The site on this plant TIR domain-containing protein, from the Brassicaceae, is built largely of aliphatic and aromatic side chains, with polar groups along its rim. A binder has to cover that greasy surface without leaving cavities or burying polar atoms that have no partner. All structures and binding effects described here are predicted by computation, and none has been measured in a laboratory.

The target sequence is: MLAISSTKVETGPEVFINFRGAELRTNFVSHLHAELKLQGINAFIDTDEDAGEKLENLFRRIEESRVALAILSSRYTESRWCLDELVRIKECVDRCTLWVIPILYKLKPATVKKLEGDFGDKLWNLWRQRGHHRGDTIIKWDAALQDVAARSLMVLEEHRDYCTIVHFS

The starting minibinder, 66 residues long, is: MKYSQEEKLEFAIYFFIEFFLVLKNKGFISKESYKKQVKNALNFAKNQGIVTEEEAEKLFKKYMKR

Co-folded model of the target and the binder:
Amino acid sequence: MLAISSTKVETGPEVFINFRGAELRTNFVSHLHAELKLQGINAFIDTDEDAGEKLENLFRRIEESRVALAILSSRYTESRWCLDELVRIKECVDRCTLWVIPILYKLKPATVKKLEGDFGDKLWNLWRQRGHHRGDTIIKWDAALQDVAARSLMVLEEHRDYCTIVHFS
Amino acid sequence: MKYSQEEKLEFAIYFFIEFFLVLKNKGFISKESYKKQVKNALNFAKNQGIVTEEEAEKLFKKYMKR
Repeated sequence: MLAISSTKVETGPEVFINFRGAELRTNFVSHLHAELKLQGINAFIDTDEDAGEKLENLFRRIEESRVALAILSSRYTESRWCLDELVRIKECVDRCTLWVIPILYKLKPATVKKLEGDFGDKLWNLWRQRGHHRGDTIIKWDAALQDVAARSLMVLEEHRDYCTIVHFS
Repeated sequence: MKYSQEEKLEFAIYFFIEFFLVLKNKGFISKESYKKQVKNALNFAKNQGIVTEEEAEKLFKKYMKR
């Protein structure tokens, strides 16, 4: 694996990491982000808390990215942010400007495809928490989830310690 | 920094191919999943003009032996 000095990087993010959940931030995602940084690859991660960053800024970062890592987990559908980002990721992929790498983190493909259990319930709850959202929002969210689920998925099963996966050196 | 946008993308693509390789070698994904992920990565690289079709084919064969 080629190593890239971090002191040579001046550009925006090459990699956008789309995920939800504090557990991912403190283990899998943080280790992956650190390894990307060690290799000199700029990776953007959005915070779970309300950081005040405008949605248009997040969409611009997705459009500036060349690779998107979409990490779907059981809490993913709690976040309108994650779902709106995934719709934009799909748009960029459809335009052939972005490569999406889907990972199901301790989540079964059938749960996403069938919108089962809490995963599906949270999606519908977000849609019902509308203010003035468009009627096609749920259609776009579902289409983006189904597109990801139809791809060649990397499924990381429960009861495994995945922190050690991202340490290559 | 003097790396072009294509070079930066190339570095990211190779990073993720090695990531898939580690996942496969540790048994977290199947050989079939690994093959498909490497093919997708190299097809993207080809479509972006980073590698030629010939280069992509050579790289694919190389990664299938690892």

This design is the first baseline, meaning the best so far, on which each variant is built and against which it is compared.

## I13L/F28Y

What happens when binder Ile13, in helix 1, becomes leucine and the loop residue Phe28 gains a hydroxyl? I13L/F28Y ranks far worse. The pose shifts, and position 13 moves from target Trp99 to Phe168. Binder Tyr28 leaves target Arg160, Tyr162 and Ile165 for the target's own Phe28. Either edit could have unsettled the fit, and neither is kept.

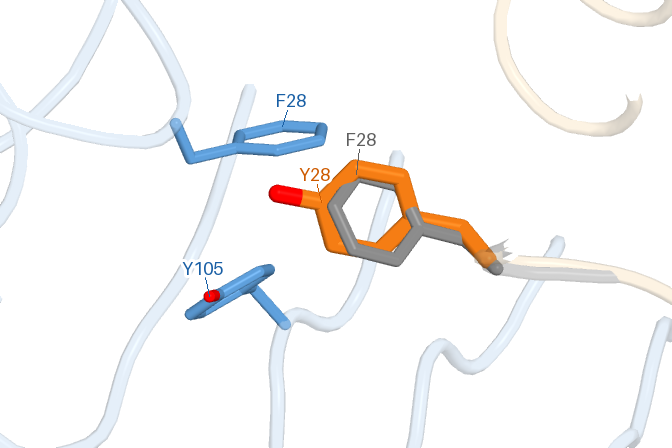
F28Y near target Phe28 and Tyr105, with the old binder laid onto the new pose, the old side chain gray, the new one orange and target residues blue. The close-ups each come from a single predicted structure, whose polar contacts are dashed; the text counts only contacts that most of the models share.

## L9Q

How does glutamine fare at position 9 of helix 1? L9Q brings a large predicted loss. Binder Leu9 rests against target Arg66, whereas the variant has no reliable placement. Leucine may suit the hydrocarbon stem of arginine, or support the binder's fold, better than a polar amide does.

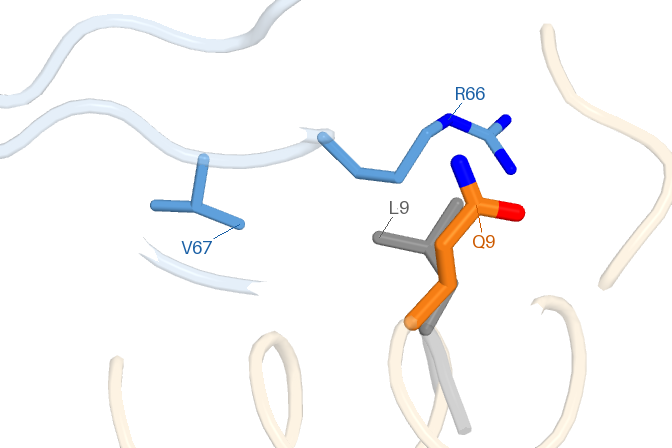
L9Q near target Arg66 and Val67, with the variant laid onto the earlier pose.

## V22N

What does an amide do in place of Val22, further along helix 1? V22N ranks better and becomes the baseline. Like valine, binder Asn22 lies against target Phe168, but it also hydrogen-bonds to the backbone of target Ile165. Satisfying that backbone while retaining the ring contact probably explains the gain.

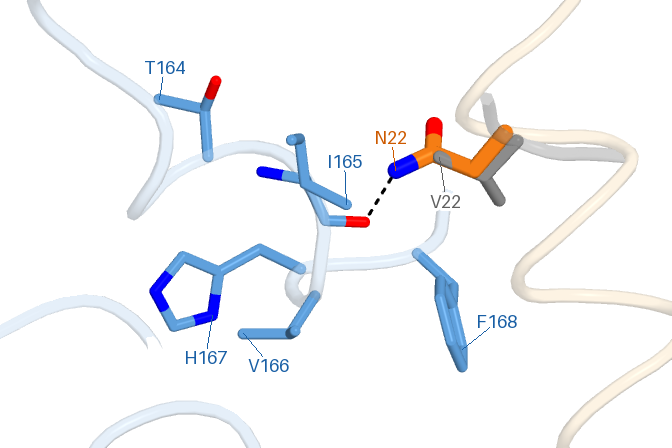
V22N beside target Thr164, Ile165, Val166, His167 and Phe168.

## F20L/F44V

What follows when a phenylalanine in each helix becomes aliphatic? F20L/F44V is strongly disfavored by the calculation. In the baseline, binder Phe20 covers target Trp99, Ile101 and Met154, while Phe44 meets target Leu98 and Trp99. The variant's pose is uncertain. Smaller side chains may leave the tryptophan poorly enclosed, though the two effects cannot be separated here.

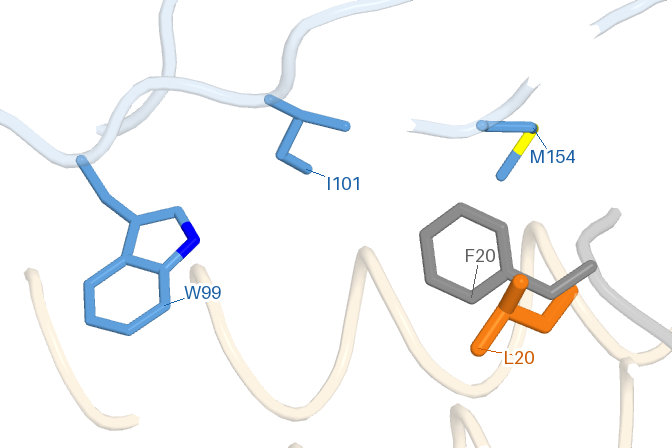
F20L with target Trp99, Ile101 and Met154.

## F15R/S33W

How does the binder respond to a charge in helix 1 and a large ring in helix 2? F15R/S33W is a poorer predicted binder. Binder Phe15 spans target Leu32, Glu35, Leu36, Gln39, Ile41 and Phe168. In a different pose, Arg15 meets target Pro13, Ile41 and the Gln39 backbone. Binder Trp33 reaches target Met154, Leu156 and Ile165, where serine only grazed the surface. These new contacts may not repay the loss of a well-seated ring.

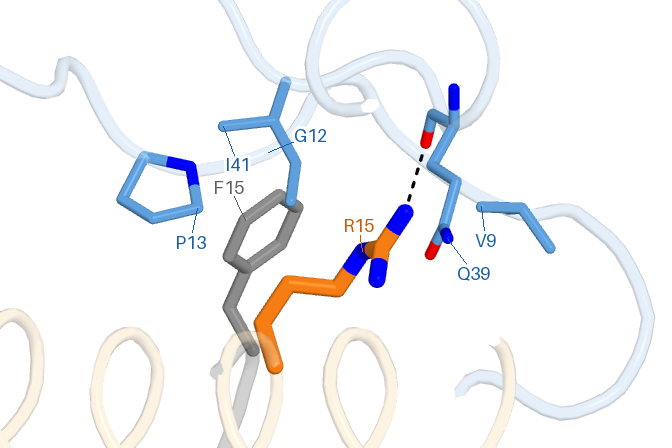
F15R near target Pro13, Gln39 and Ile41, with the old binder laid onto the new pose.

## L23V/Q37D

What comes of shortening Leu23 in helix 1 and making Gln37 in helix 2 acidic? L23V/Q37D ranks far worse. The binder docks differently, and position 23 gives up target Ile165 for a glancing contact with Tyr162. Binder Asp37 meets target Leu156 and hydrogen-bonds to His159, abandoning glutamine's contacts with Met154 and the Ser152 backbone. Both replacements may be too short for the original arrangement.

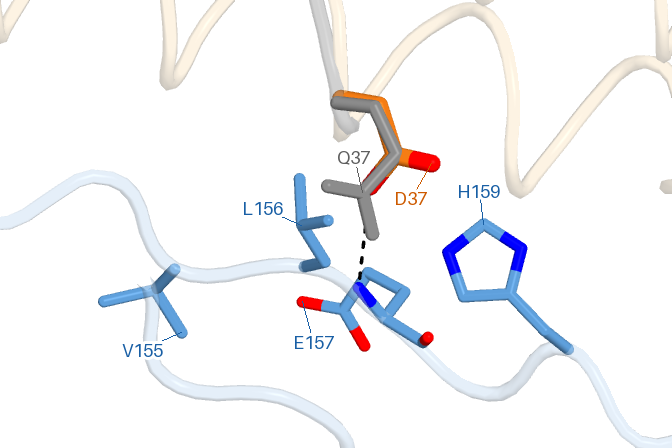
Q37D near target Leu156 and His159, with the old binder laid onto the new pose.

## F16W/Q37E

How does a larger ring in helix 1 combine with an acid in helix 2? F16W/Q37E gives a large predicted loss, and no dependable pose emerges. Binder Phe16 normally sits among target Val15, Leu36, Val67, Trp99 and Ile101, where tryptophan could be too bulky. Glutamate, meanwhile, cannot donate a side-chain hydrogen bond to the target's Ser152 backbone as glutamine can. Either could be responsible.

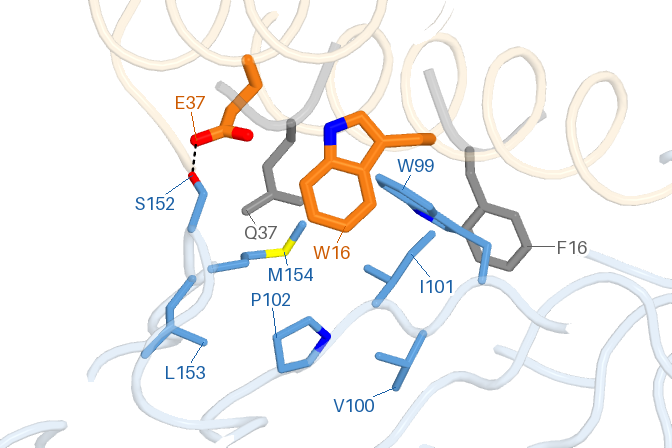
F16W/Q37E with target Trp99, Ile101, Ser152 and Met154.

## A41P

What does proline do within helix 2? The calculation disfavors A41P. Binder position 41 still touches target Trp99, but binder Phe19 loses target Ile103 and Ile29 loses target Met154. Proline lacks the backbone NH that a helix uses for hydrogen bonding, so distortion is a plausible cause.

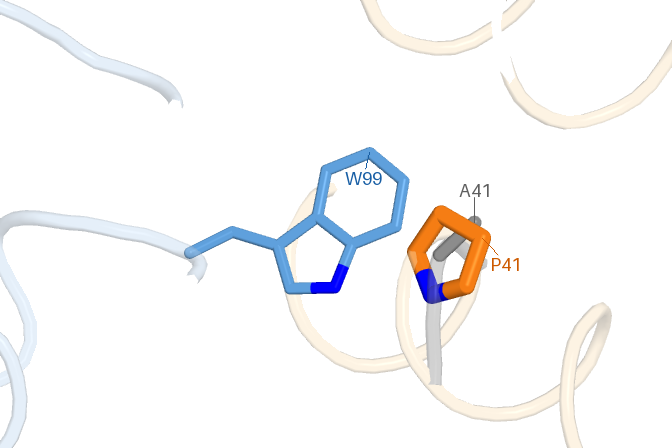
A41P against target Trp99.

## F11R/S33T

What happens with arginine at position 11 of helix 1 and threonine at position 33 of helix 2? F11R/S33T is a better predicted binder and is carried forward alongside V22N. Binder Phe11 only brushes target Ile41, whereas Arg11 hydrogen-bonds to the backbone of target Gln39. Binder Thr33, like serine, hardly reaches target Leu153 and Met154. Replacing an underused ring may help, but neither edit can be credited alone.

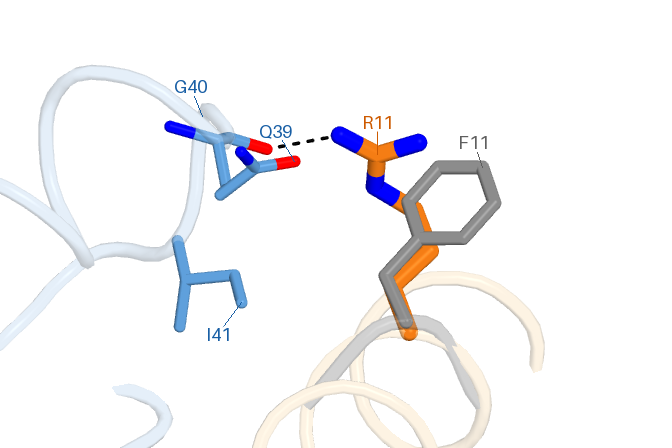
F11R beside target Gln39, Gly40 and Ile41.

## K8R/F20L

How does helix 1 take an exchange of basic residues together with the removal of a ring? K8R/F20L ranks far worse. Binder Lys8 lies against target Glu14, and Phe20 against target Trp99, Ile101 and Met154, but the variant cannot be placed with confidence. This repeat of the earlier F20L result casts suspicion on the missing ring.

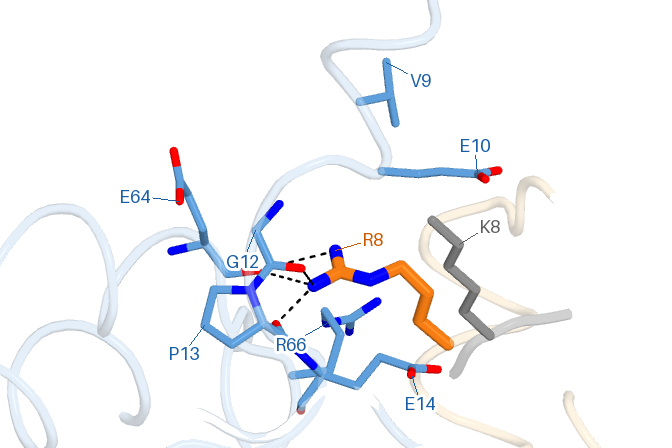
K8R near target Glu14, Glu64 and Arg66.

## F16W/K26E

What if tryptophan at position 16 accompanies a charge reversal at the end of helix 1? F16W/K26E is a much poorer predicted binder. Binder Trp16 adds target Leu32 and Leu69 to its neighbors while losing Val15. Binder Glu26 settles against target Ile165, whereas lysine skimmed Arg160 and Thr164. The contacts do not explain the loss, although F16W is common to two heavily disfavored variants.

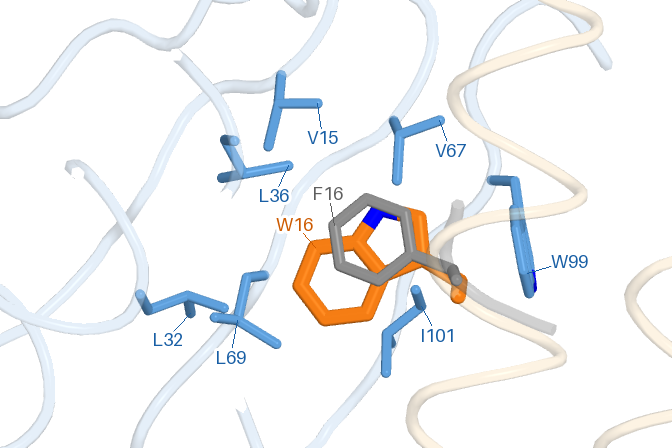
F16W among target Val15, Leu32, Leu36, Val67, Leu69, Trp99 and Ile101.

## L23R

What does a positive charge do at position 23 of helix 1? L23R ranks worse. Leucine presses against target Ile165, while arginine only grazes target Leu156 and Asp161. The binder's Phe28 also loses target Tyr162 and Ile165, suggesting that leucine helps hold this hydrophobic cluster together.

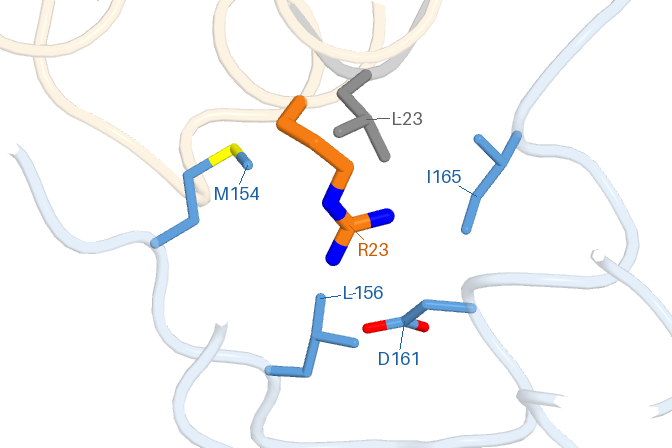
L23R near target Met154, Leu156, Asp161 and Ile165.

## K8R

How does arginine at position 8 fare by itself? K8R leaves the ranking about the same, so the baseline stays. Binder Arg8 adds a salt bridge to target Glu14, while binder Gln48 loses its hydrogen bond to the target's Cys96 backbone. Since K8R alone is tolerated, the large loss with K8R/F20L points to F20L.

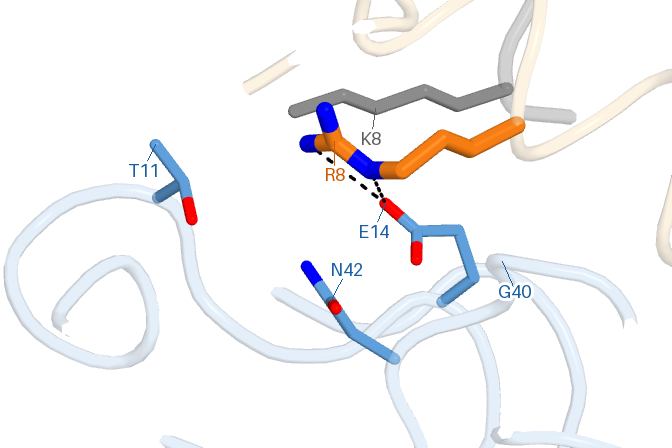
K8R with target Thr11, Glu14, Gly40 and Asn42.

## R11K/F28R

What follows from lysine in helix 1 and arginine in the loop? R11K/F28R brings no clear predicted change and is not kept. Binder Lys11 preserves the hydrogen bond to the target's Gln39 backbone. Binder Arg28 retains target Ile165 and trades Arg160 and Tyr162 for a hydrogen bond to His159. Its long stem and polar tip may together stand in for the ring.

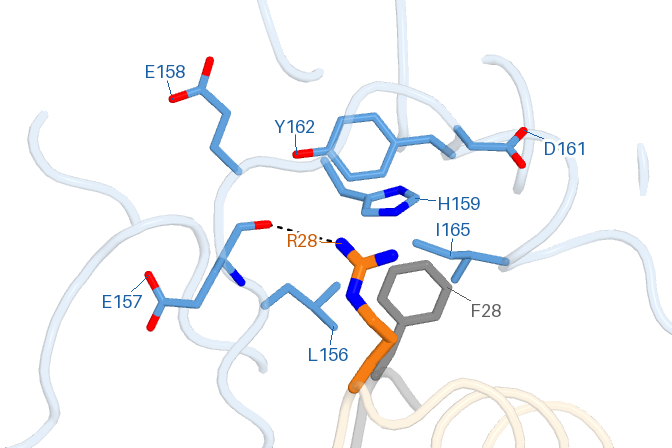
F28R near target His159, Tyr162 and Ile165.

## R11Q/F19Q

How do two glutamines in helix 1 compare? R11Q/F19Q produces a predicted loss. Binder Gln11 has no lasting target contact. Binder Phe19 nestles among target Phe28, Ile103, Val166 and Phe168, whereas Gln19 scarcely reaches Phe168. Emptying that nonpolar pocket is a likely cost, though the lost hydrogen bond at position 11 may contribute.

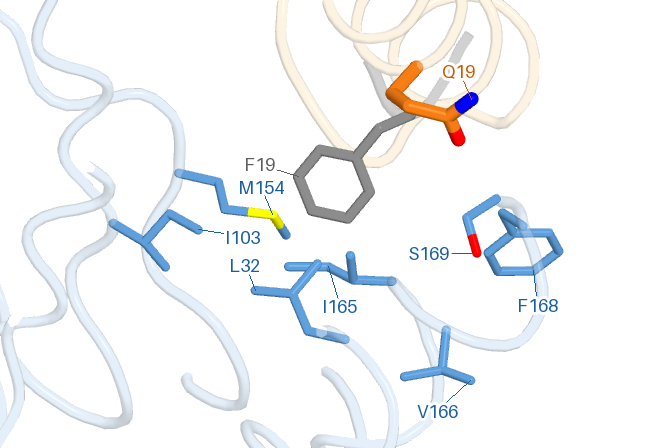
F19Q near target Ile103, Val166 and Phe168.

## F19W/A41V

What does extra bulk in both helices do? F19W/A41V ranks far worse. Binder Trp19 keeps the old ring's partners, adds target Leu32, Met154 and Ile165, and hydrogen-bonds to the Ile165 backbone. Binder Val41 stays on target Trp99, but binder Ile13 loses that residue. Crowding, or valine's weaker preference for helices, might outweigh the added contacts.

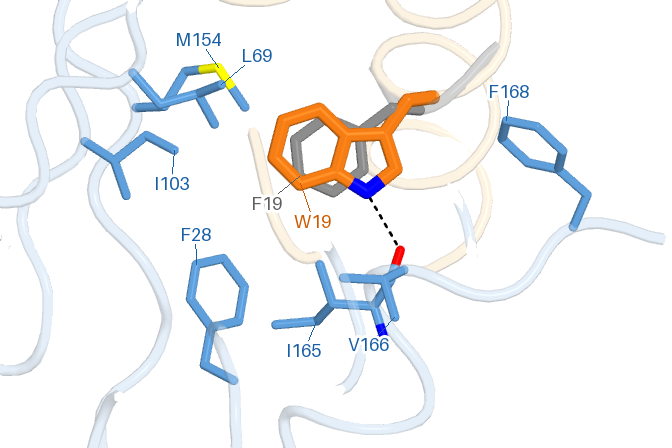
F19W among target Phe28, Ile103, Met154, Ile165, Val166 and Phe168.

## R11L/K26D

What happens when two basic residues of helix 1 become leucine and aspartate? R11L/K26D ranks about level, leaving the baseline in place. Binder Leu11 rests on target Ile41 instead of bonding to Gln39. The backbone of binder Asp26 hydrogen-bonds to target Arg160, which lysine only skimmed. The Gln39 bond therefore appears replaceable, at least in this pairing.

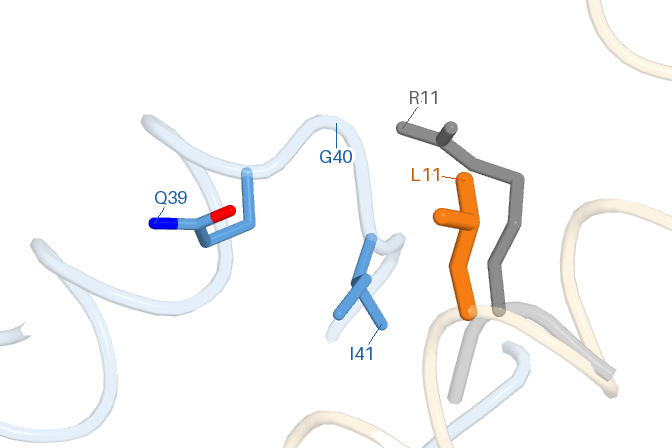
R11L beside target Gln39, Gly40 and Ile41.

## What does this target want?

The best design carries F11R/V22N/S33T. It ranks far better than the start, and its interface is predicted with confidence.

Its sequence is: MKYSQEEKLERAIYFFIEFFLNLKNKGFISKETYKKQVKNALNFAKNQGIVTEEEAEKLFKKYMKR

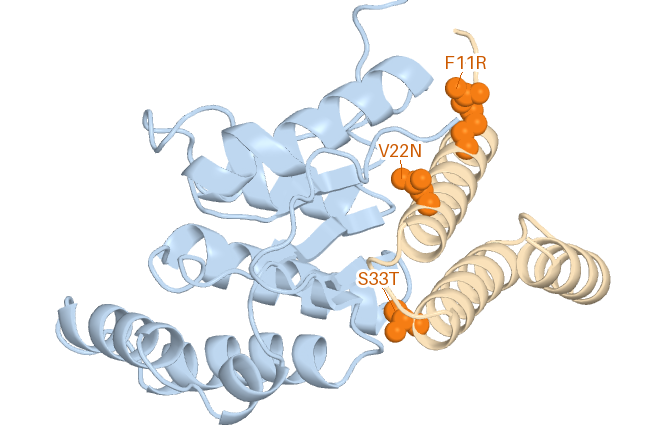
The final complex, with the target pale blue, the binder pale orange and side chains that differ from the start as orange spheres.

The predictions favor a hydrophobic face built on binder Phe15, Phe16, Phe19 and Phe20, with Ile13, Ala41 and Phe44 around target Trp99. Every variant that alters one of these phenylalanines ranks worse, whether the replacement is larger, smaller or polar. All involve paired edits, and the evidence is clearest for Phe20. Single edits support leucine at binder positions 9 and 23, facing target Arg66 and Ile165.

At the rim, the calculation favors binder Asn22, which bonds to the target's Ile165 backbone, and the pairing of Arg11 with Thr33. It also supports keeping a neutral amide at binder position 37, since both variants with an acid there fare poorly. Binder positions 8, 11, 26 and 28 accept some alternatives without predicted gain.

The changes to avoid are proline at position 41, glutamine at 9, arginine at 23 and, probably, any resizing of the central rings. Here, extra contacts or a new salt bridge do not by themselves make a better predicted binder.